Editing a minibinder against a MarR family protein

The target was a MarR family protein from Pseudonocardiaceae: MLNLVHESSGEMTVGGLAGGMGVAQPVASRTVAACIADGLLRRAASQADGRRTVLELTGAGEAERRRFASEQRETFELITTAWTAAERDQFARFLIRYSQDSSNWPSRRTSSDSE

The starting binder was: EEEEEEEEEEEEGEKERKLARLEIEYAAYFLAYIDLKFLFVIFVLKSDDDDDDDDDDDDDDDDIVDKILRKMLLRFMQMMSAKKEIKRLEAELQ

Here is the predicted structure of the unmutated complex.
């Protein structure tokens, strides 16, 4: 039994994206299709369950991810130029906690079934 | 024995520094994602307010929403990748 909360495989589905992004499933599905058409994503068979379709970044998608990551880290560093290292670390930990708590709310029902 | 302890402390220190860096990167990615999500909500609300019975409200508006959604998706994948690595490093440090 697959459980996204346990993340034993780390695989991503369209449903997982919809829940994580906070958008309706048809919106996530259209967005996934557009990214596949642009060559940034591909569908693949799940390693844990070969009947499931999961999403993977292509080489081009990974390159785009890295470009975005570099831009966003640079922006964060500029915004927090006057902050101490301790302030940045604390803020990052609070944001991670907030992100995890907000993400877990919609997916909590899924994980409670997998015990 | 002292040399082994110093080597272990240095390795743990390197993992802790890598973890802290990834946590900062995750925070930066999350902030960028929130900015995109905010823009998505604004453009969706603007489209609803501009006479929903007009199916050509603006072709550029539809393109903008699609561009925002694609960036949100890639940012979300980026966040999940960083989160996975953070969890992996946290497990190694226990």
């Amino acid at each position: 039994m697959l459980n996204l909360v346990h993340e034993s495989s780390g695989e991503m589905t369209v449903g997982g994206l919809a829940g994580g992004m906070g958008v309706a499933q048809p919106v996530a599905s259209r967005t996934v299709a557009a990214c596949i058409a642009d060559g940034l994503l591909r569908r693949a068979a799940s390693q844990a369950d070969g009947r499931r379709t999961v999403l993977e970044l292509t080489g081009a998608g990974e390159a785009e991810r890295r470009r975005f990551a570099s831009e966003q880290r640079e922006t964060f560093e500029l915004i927090t130029t006057a902050w101490t290292a301790a302030e940045r670390d604390q803020f990052a930990r609070f944001l991670i906690r907030y992100s995890q708590d907000s993400s877990n709310w919609p997916s909590r029902r899924t994980s409670s079934d997998s015990e | 024995e002292e040399e082994e302890e110093e080597e272990e402390e240095e390795e743990e220190g390197e993992k802790e520094r890598k973890l802290a860096r990834l946590e900062i990167e995750y925070a930066a990615y999350f902030l960028a994602y929130i900015d995109l999500k905010f823009l998505f909500v604004i453009f969706v609300l603007k489209s609803d307010d501009d006479d929903d019975d007009d199916d050509d409200d603006d072709d550029d508006d539809d393109d903008i929403v699609d561009k925002i959604l694609r960036k949100m998706l890639l940012r979300f994948m980026q966040m999940m990748s960083a989160k996975k690595e953070i969890k992996r490093l946290e497990a190694e440090l226990q």

Binding was never measured; every structure and effect described here was computed.

Candidate 1. The edits were Y to E at position 26 and L to V at position 69. In the binder's first helix, Y26 lay against target I96 and S99 and hydrogen-bonded to S99; in the second, L69 met target V27 and T31. The predicted verdict was a loss. The variant could not be placed reliably. Both edits removed nonpolar surface, so either could have been responsible.

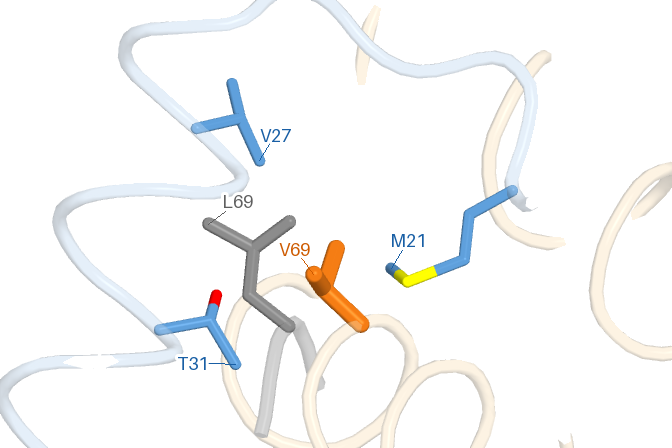
L to V at binder position 69 near target M21, V27 and T31, with the old side chain gray, the new one orange and target residues blue. In every panel, a dashed line is a polar contact in that particular model; only those that persist from model to model count as bonds in the text.

Candidate 2. The edit was L to R at position 73, where the second-helix leucine sat among target L17, M21, T31, V32 and L41. Computed against the parent sequence, the outcome was negative for binding. No dependable pose emerged. This largely hydrophobic pocket probably needed a nonpolar occupant and offered little to compensate a buried charge.

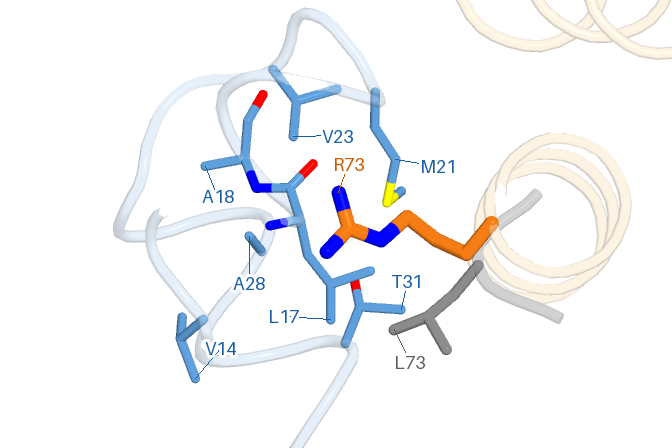
L to R at binder position 73, overlaid on the parent pose, near target L17, M21, V23 and T31.

Candidate 3. The edits were L to E at position 69 and Q to S at position 78, replacing second-helix residues that touched target V27 and T31, and target R65, respectively. With these edits, predicted affinity fell. The binding arrangement was uncertain. Both replacements of L69 had now accompanied losses, suggesting that leucine suited that patch, although neither was tested alone.

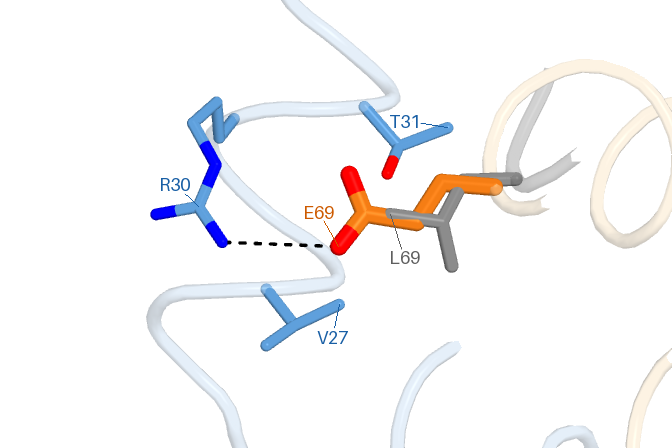
L to E at binder position 69 beside target V27, R30 and T31.

Candidate 4. The edit was L to F at position 74, a second-helix site that only grazed target L40, L57 and E64. Carrying it, the binder was expected to attach less firmly. Its placement was unresolved. A rigid ring may have been hard to accommodate, even where leucine made little contact.

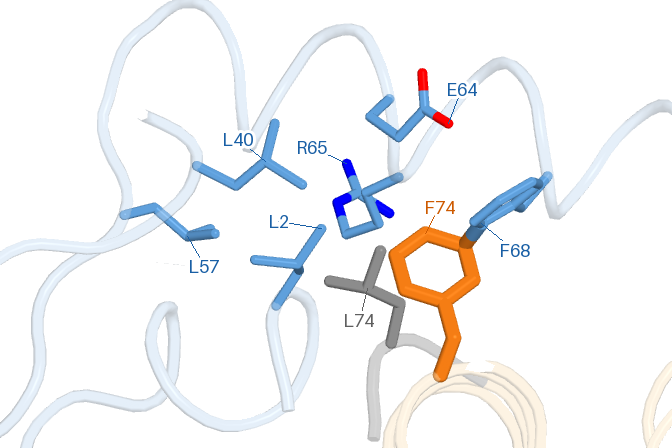
L to F at binder position 74 among target L40, L57, E64 and F68.

Candidate 5. The edits were L to V at position 31 and Y to P at position 33, both in the first helix. L31 nestled against target F76, F91 and L95, while Y33 rested on target M21 and hydrogen-bonded to its backbone. The modelled verdict was a loss, with no trustworthy complex. Valine might have fallen short of the hydrophobic cluster, and proline, lacking a backbone NH, might have disrupted the helix.

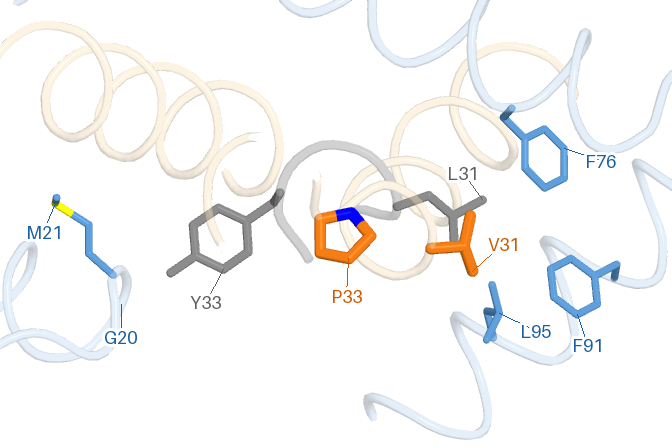
L to V at binder position 31 and Y to P at 33, with target M21, F76, F91 and L95.

Candidate 6. The edit was L to S at position 73, again replacing the leucine surrounded by target L17, M21, T31, V32 and L41. Relative to the parent sequence, the computed effect on binding was negative. The pose was again doubtful. Small serine and large arginine had both fared poorly, which pointed to a need for hydrophobic filling.

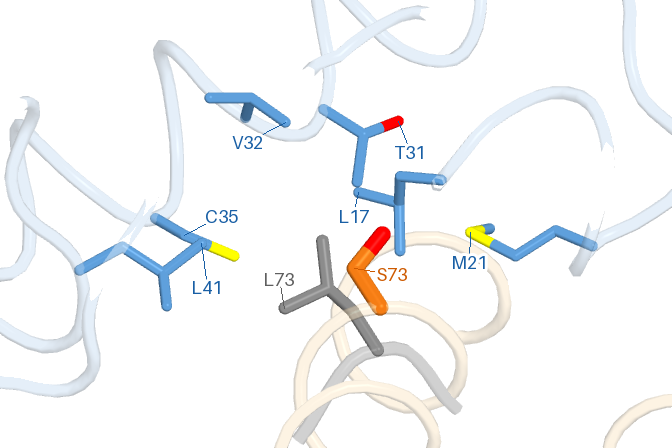
L to S at binder position 73 amid target L17, M21, T31, V32 and L41.

Candidate 7. The edits were Y to F at positions 26 and 33. These tyrosines packed against target I96 and S99, and target M21, with hydrogen bonds to S99 and the M21 backbone. With both edits, predicted affinity rose, and this became the parent sequence. The rings kept their packing partners without the hydrogen bonds, while binder F76 lost contact with target M21. The hydroxyls may not have repaid the cost of shedding water, but the two edits' contributions could not be separated.

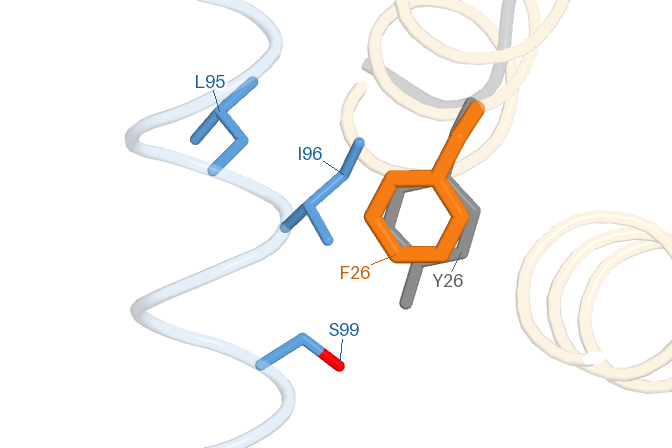
Y to F at binder position 26 beside target L95, I96 and S99.

Candidate 8. The edits were F to L at position 30 and M to L at position 80. F30, in the first helix, leaned on target L95 and Y98; M80, in the second, just brushed target M12. So edited, the binder was predicted to hold less firmly. No clear docking arrangement was found. Losing the aromatic face at 30 was a plausible cause, though the other edit may have contributed.

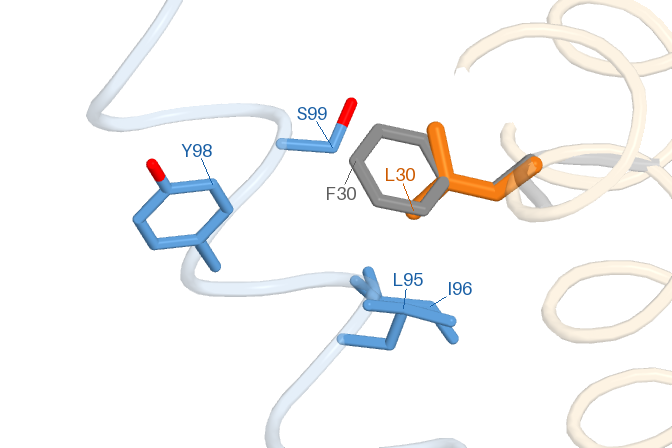
F to L at binder position 30 near target L95, I96, Y98 and S99.

Candidate 9. The edits were I to K at position 86 and K to L at position 87, second-helix residues in marginal contact with target I96 and Q100, respectively. The predicted verdict was a large loss, and the pose was unreliable. Such light contacts did not explain it; exchanging nonpolar and charged positions may have disturbed the binder's own packing.

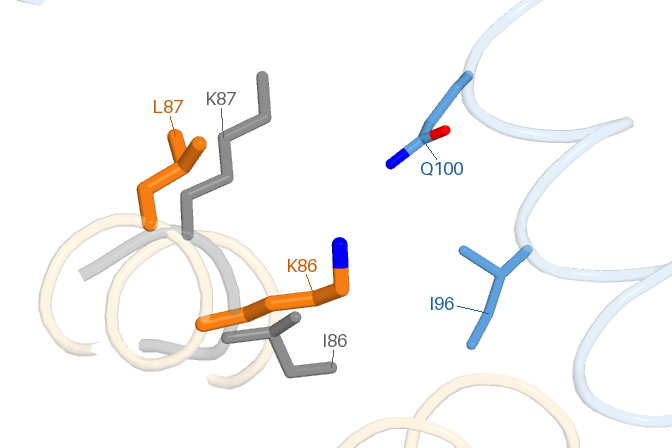
I to K at binder position 86 and K to L at 87, with target I96 and Q100.

Candidate 10. The edit was Y to R at position 29, where the first-helix ring covered target A69. Computed against the parent sequence, binding came out worse. The complex was poorly defined. Arginine may have covered alanine less well, while bringing positive charge toward target R65.

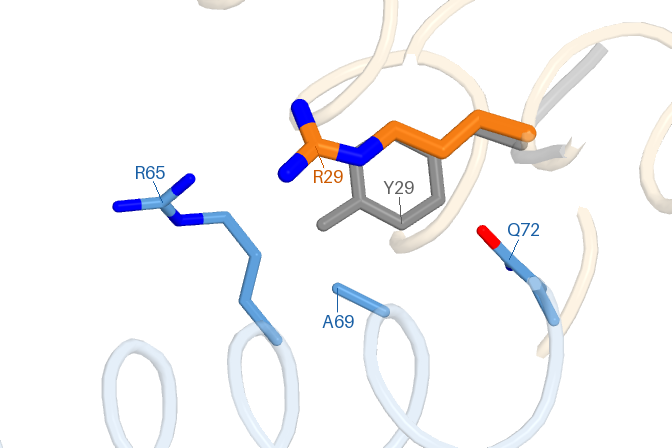
Y to R at binder position 29 near target R65, A69 and Q72.

Candidate 11. The edits were F to K at position 40 and R to W at position 75. First-helix F40 contacted target V23, and second-helix R75 lay along target F68. With this pair, modelled affinity dropped. No placement was convincing. Lysine could have spoiled a hydrophobic contact, or tryptophan could have crowded its surroundings.

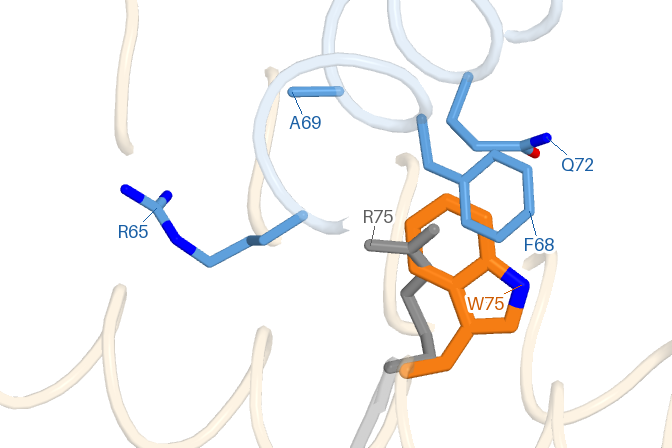
R to W at binder position 75 beside target R65, F68, A69 and Q72.

Candidate 12. The edits were I to N at position 24 and M to I at position 77. First-helix I24 touched target F76, while second-helix M77 reached target M12, L41 and L57. Carrying both, the binder was expected to attach more weakly. Its position remained uncertain. Asparagine put a polar group beside an aromatic ring, and branched isoleucine lacked methionine's reach; either might have mattered.

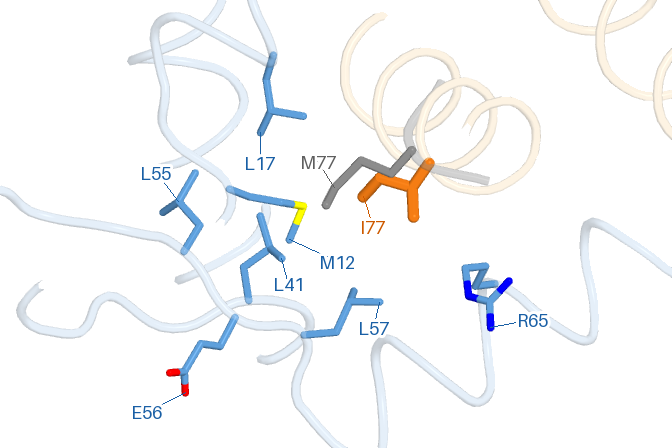
M to I at binder position 77 among target M12, L17, L41 and L57.

Candidate 13. The edit was K to V at position 37, a first-helix lysine that skimmed target M21 and G22. The computed verdict was a large loss, without a credible pose. The sparse contacts offered little explanation, although valine is less favorable in helices and cannot reach out to donate a side-chain hydrogen bond.

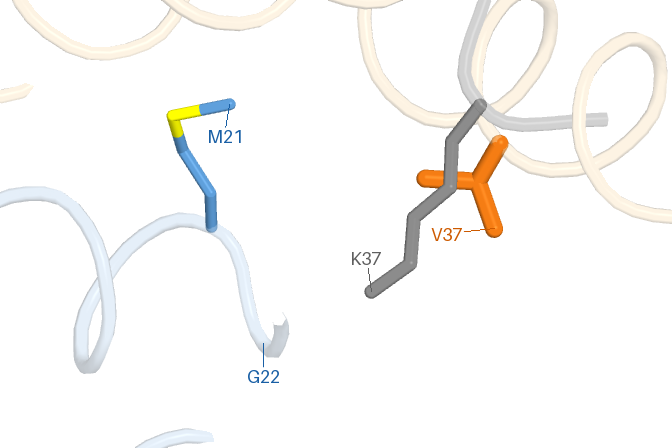
K to V at binder position 37 beside target M21 and G22.

Candidate 14. The edits were E to Y at position 23 and F to W at position 33. First-helix E23 packed against target R93 and I96 and formed a salt bridge with R93; F33 rested on target M21. Compared with the parent sequence, the predicted effect on binding was negative. The pose could not be trusted. Either bulky ring might have fitted poorly, and the salt bridge's importance could not be judged from this pair.

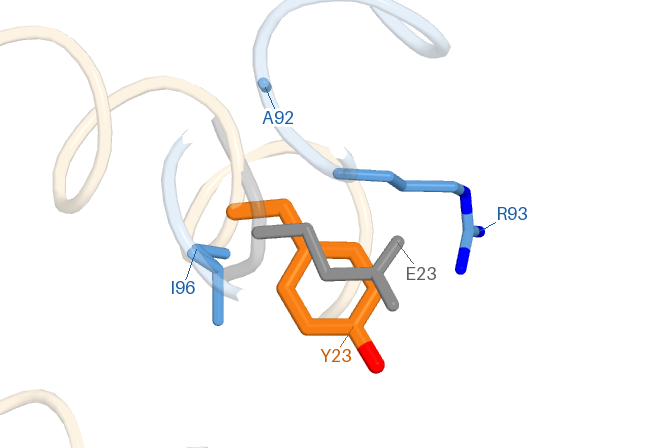
E to Y at binder position 23 near target A92, R93 and I96.

Candidate 15. The edit was R to S at position 75, shortening the side chain that lay along target F68. With it, predicted affinity rose sharply, and the variant became the parent sequence. S75 made only glancing contact with target F68. Elsewhere, binder R70 gained contact with target L40, and binder L73 lost target V32. Removing bulk, or positive charge near target R65, may have let the helix settle better. The earlier tryptophan result was compatible with a preference for something small.

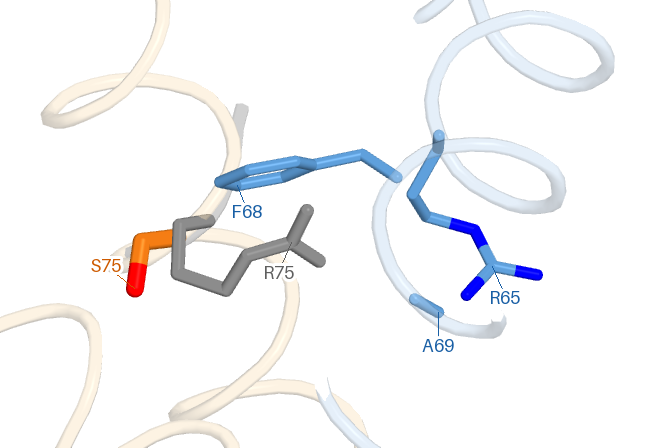
R to S at binder position 75 beside target R65, F68 and A69.

Candidate 16. The edits were E to R at position 23 and E to D at position 25, both in the first helix. E23 now touched only target I96, while E25 packed against target R73 and formed a salt bridge with it. Carrying both, the binder was predicted to attach more firmly, making this the parent sequence. D25 kept the salt bridge, and R23 lay against target R93 and I96 despite sharing R93's charge. The shorter acid or the added packing may have helped, but the contacts did not clearly explain the gain.

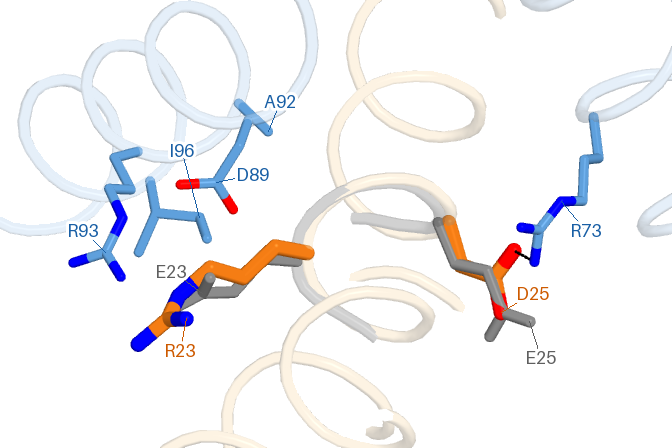
E to R at binder position 23 and E to D at 25, with target R73, D89, R93 and I96.

Candidate 17. The edit was A to I at position 20, a first-helix site with no persistent target contact. The predicted verdict was neutral, so the parent sequence stayed. Binder I20 and I24 now touched target D89, and binder R21 and R23 formed salt bridges with target E77 and D89, respectively. However, binder D25 lost its bridge to target R73, and binder A28 and L74 lost target Q72 and F68. These changes apparently offset one another.

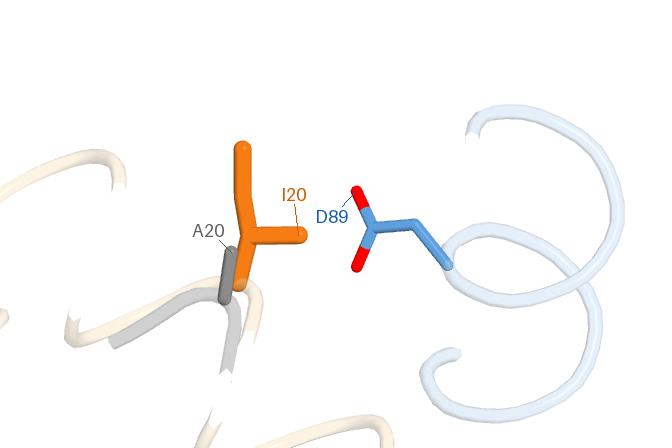
A to I at binder position 20 beside target D89.

The best design was candidate 16, with a confidently modelled interface and a large predicted improvement over the start. It carried Y to F at positions 26 and 33, R to S at 75, E to R at 23 and E to D at 25.

Its sequence was: EEEEEEEEEEEEGEKERKLARLRIDFAAYFLAFIDLKFLFVIFVLKSDDDDDDDDDDDDDDDDIVDKILRKMLLSFMQMMSAKKEIKRLEAELQ

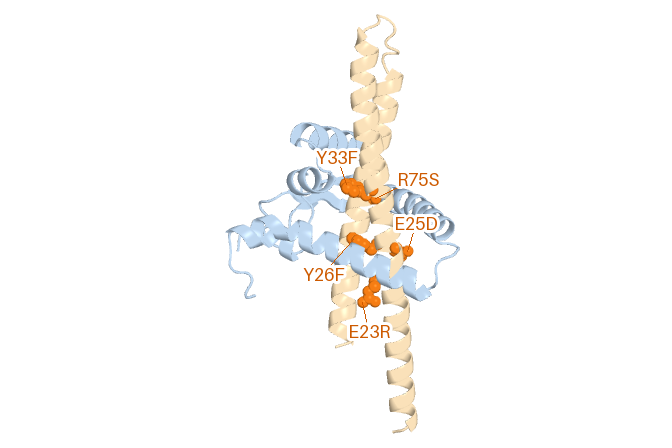
The final complex, with the target pale blue, the binder pale orange and side chains differing from the start as orange spheres.

The predictions favored hydrophobic coverage from both binder helices. On the first, I24 and L31 met target F76, with L31 also reaching F91 and L95. Binder F26 covered target I96 and S99, F30 met target L95, Y29 covered target A69, and F33 rested on target M21. On the second, L73 filled the pocket of target L17, M21, T31 and L41, flanked by binder L69, F76 and M77. Support was clearest for the positions edited alone: leucine at 73 and 74, and tyrosine at 29.

Around that core, the predictions favored small serine at 75, which hydrogen-bonded to target Q72 in the final model, and lysine at 37, which bonded to the target M21 backbone. Binder D25 and R70 paired with target R73 and D38, while R23 was favored only in combination with D25. The predictions argued against polar residues at 73, phenylalanine at 74, arginine at 29, valine at 37 and the combination of lysine at 86 with leucine at 87. Light contact with the target did not make a position safe to edit.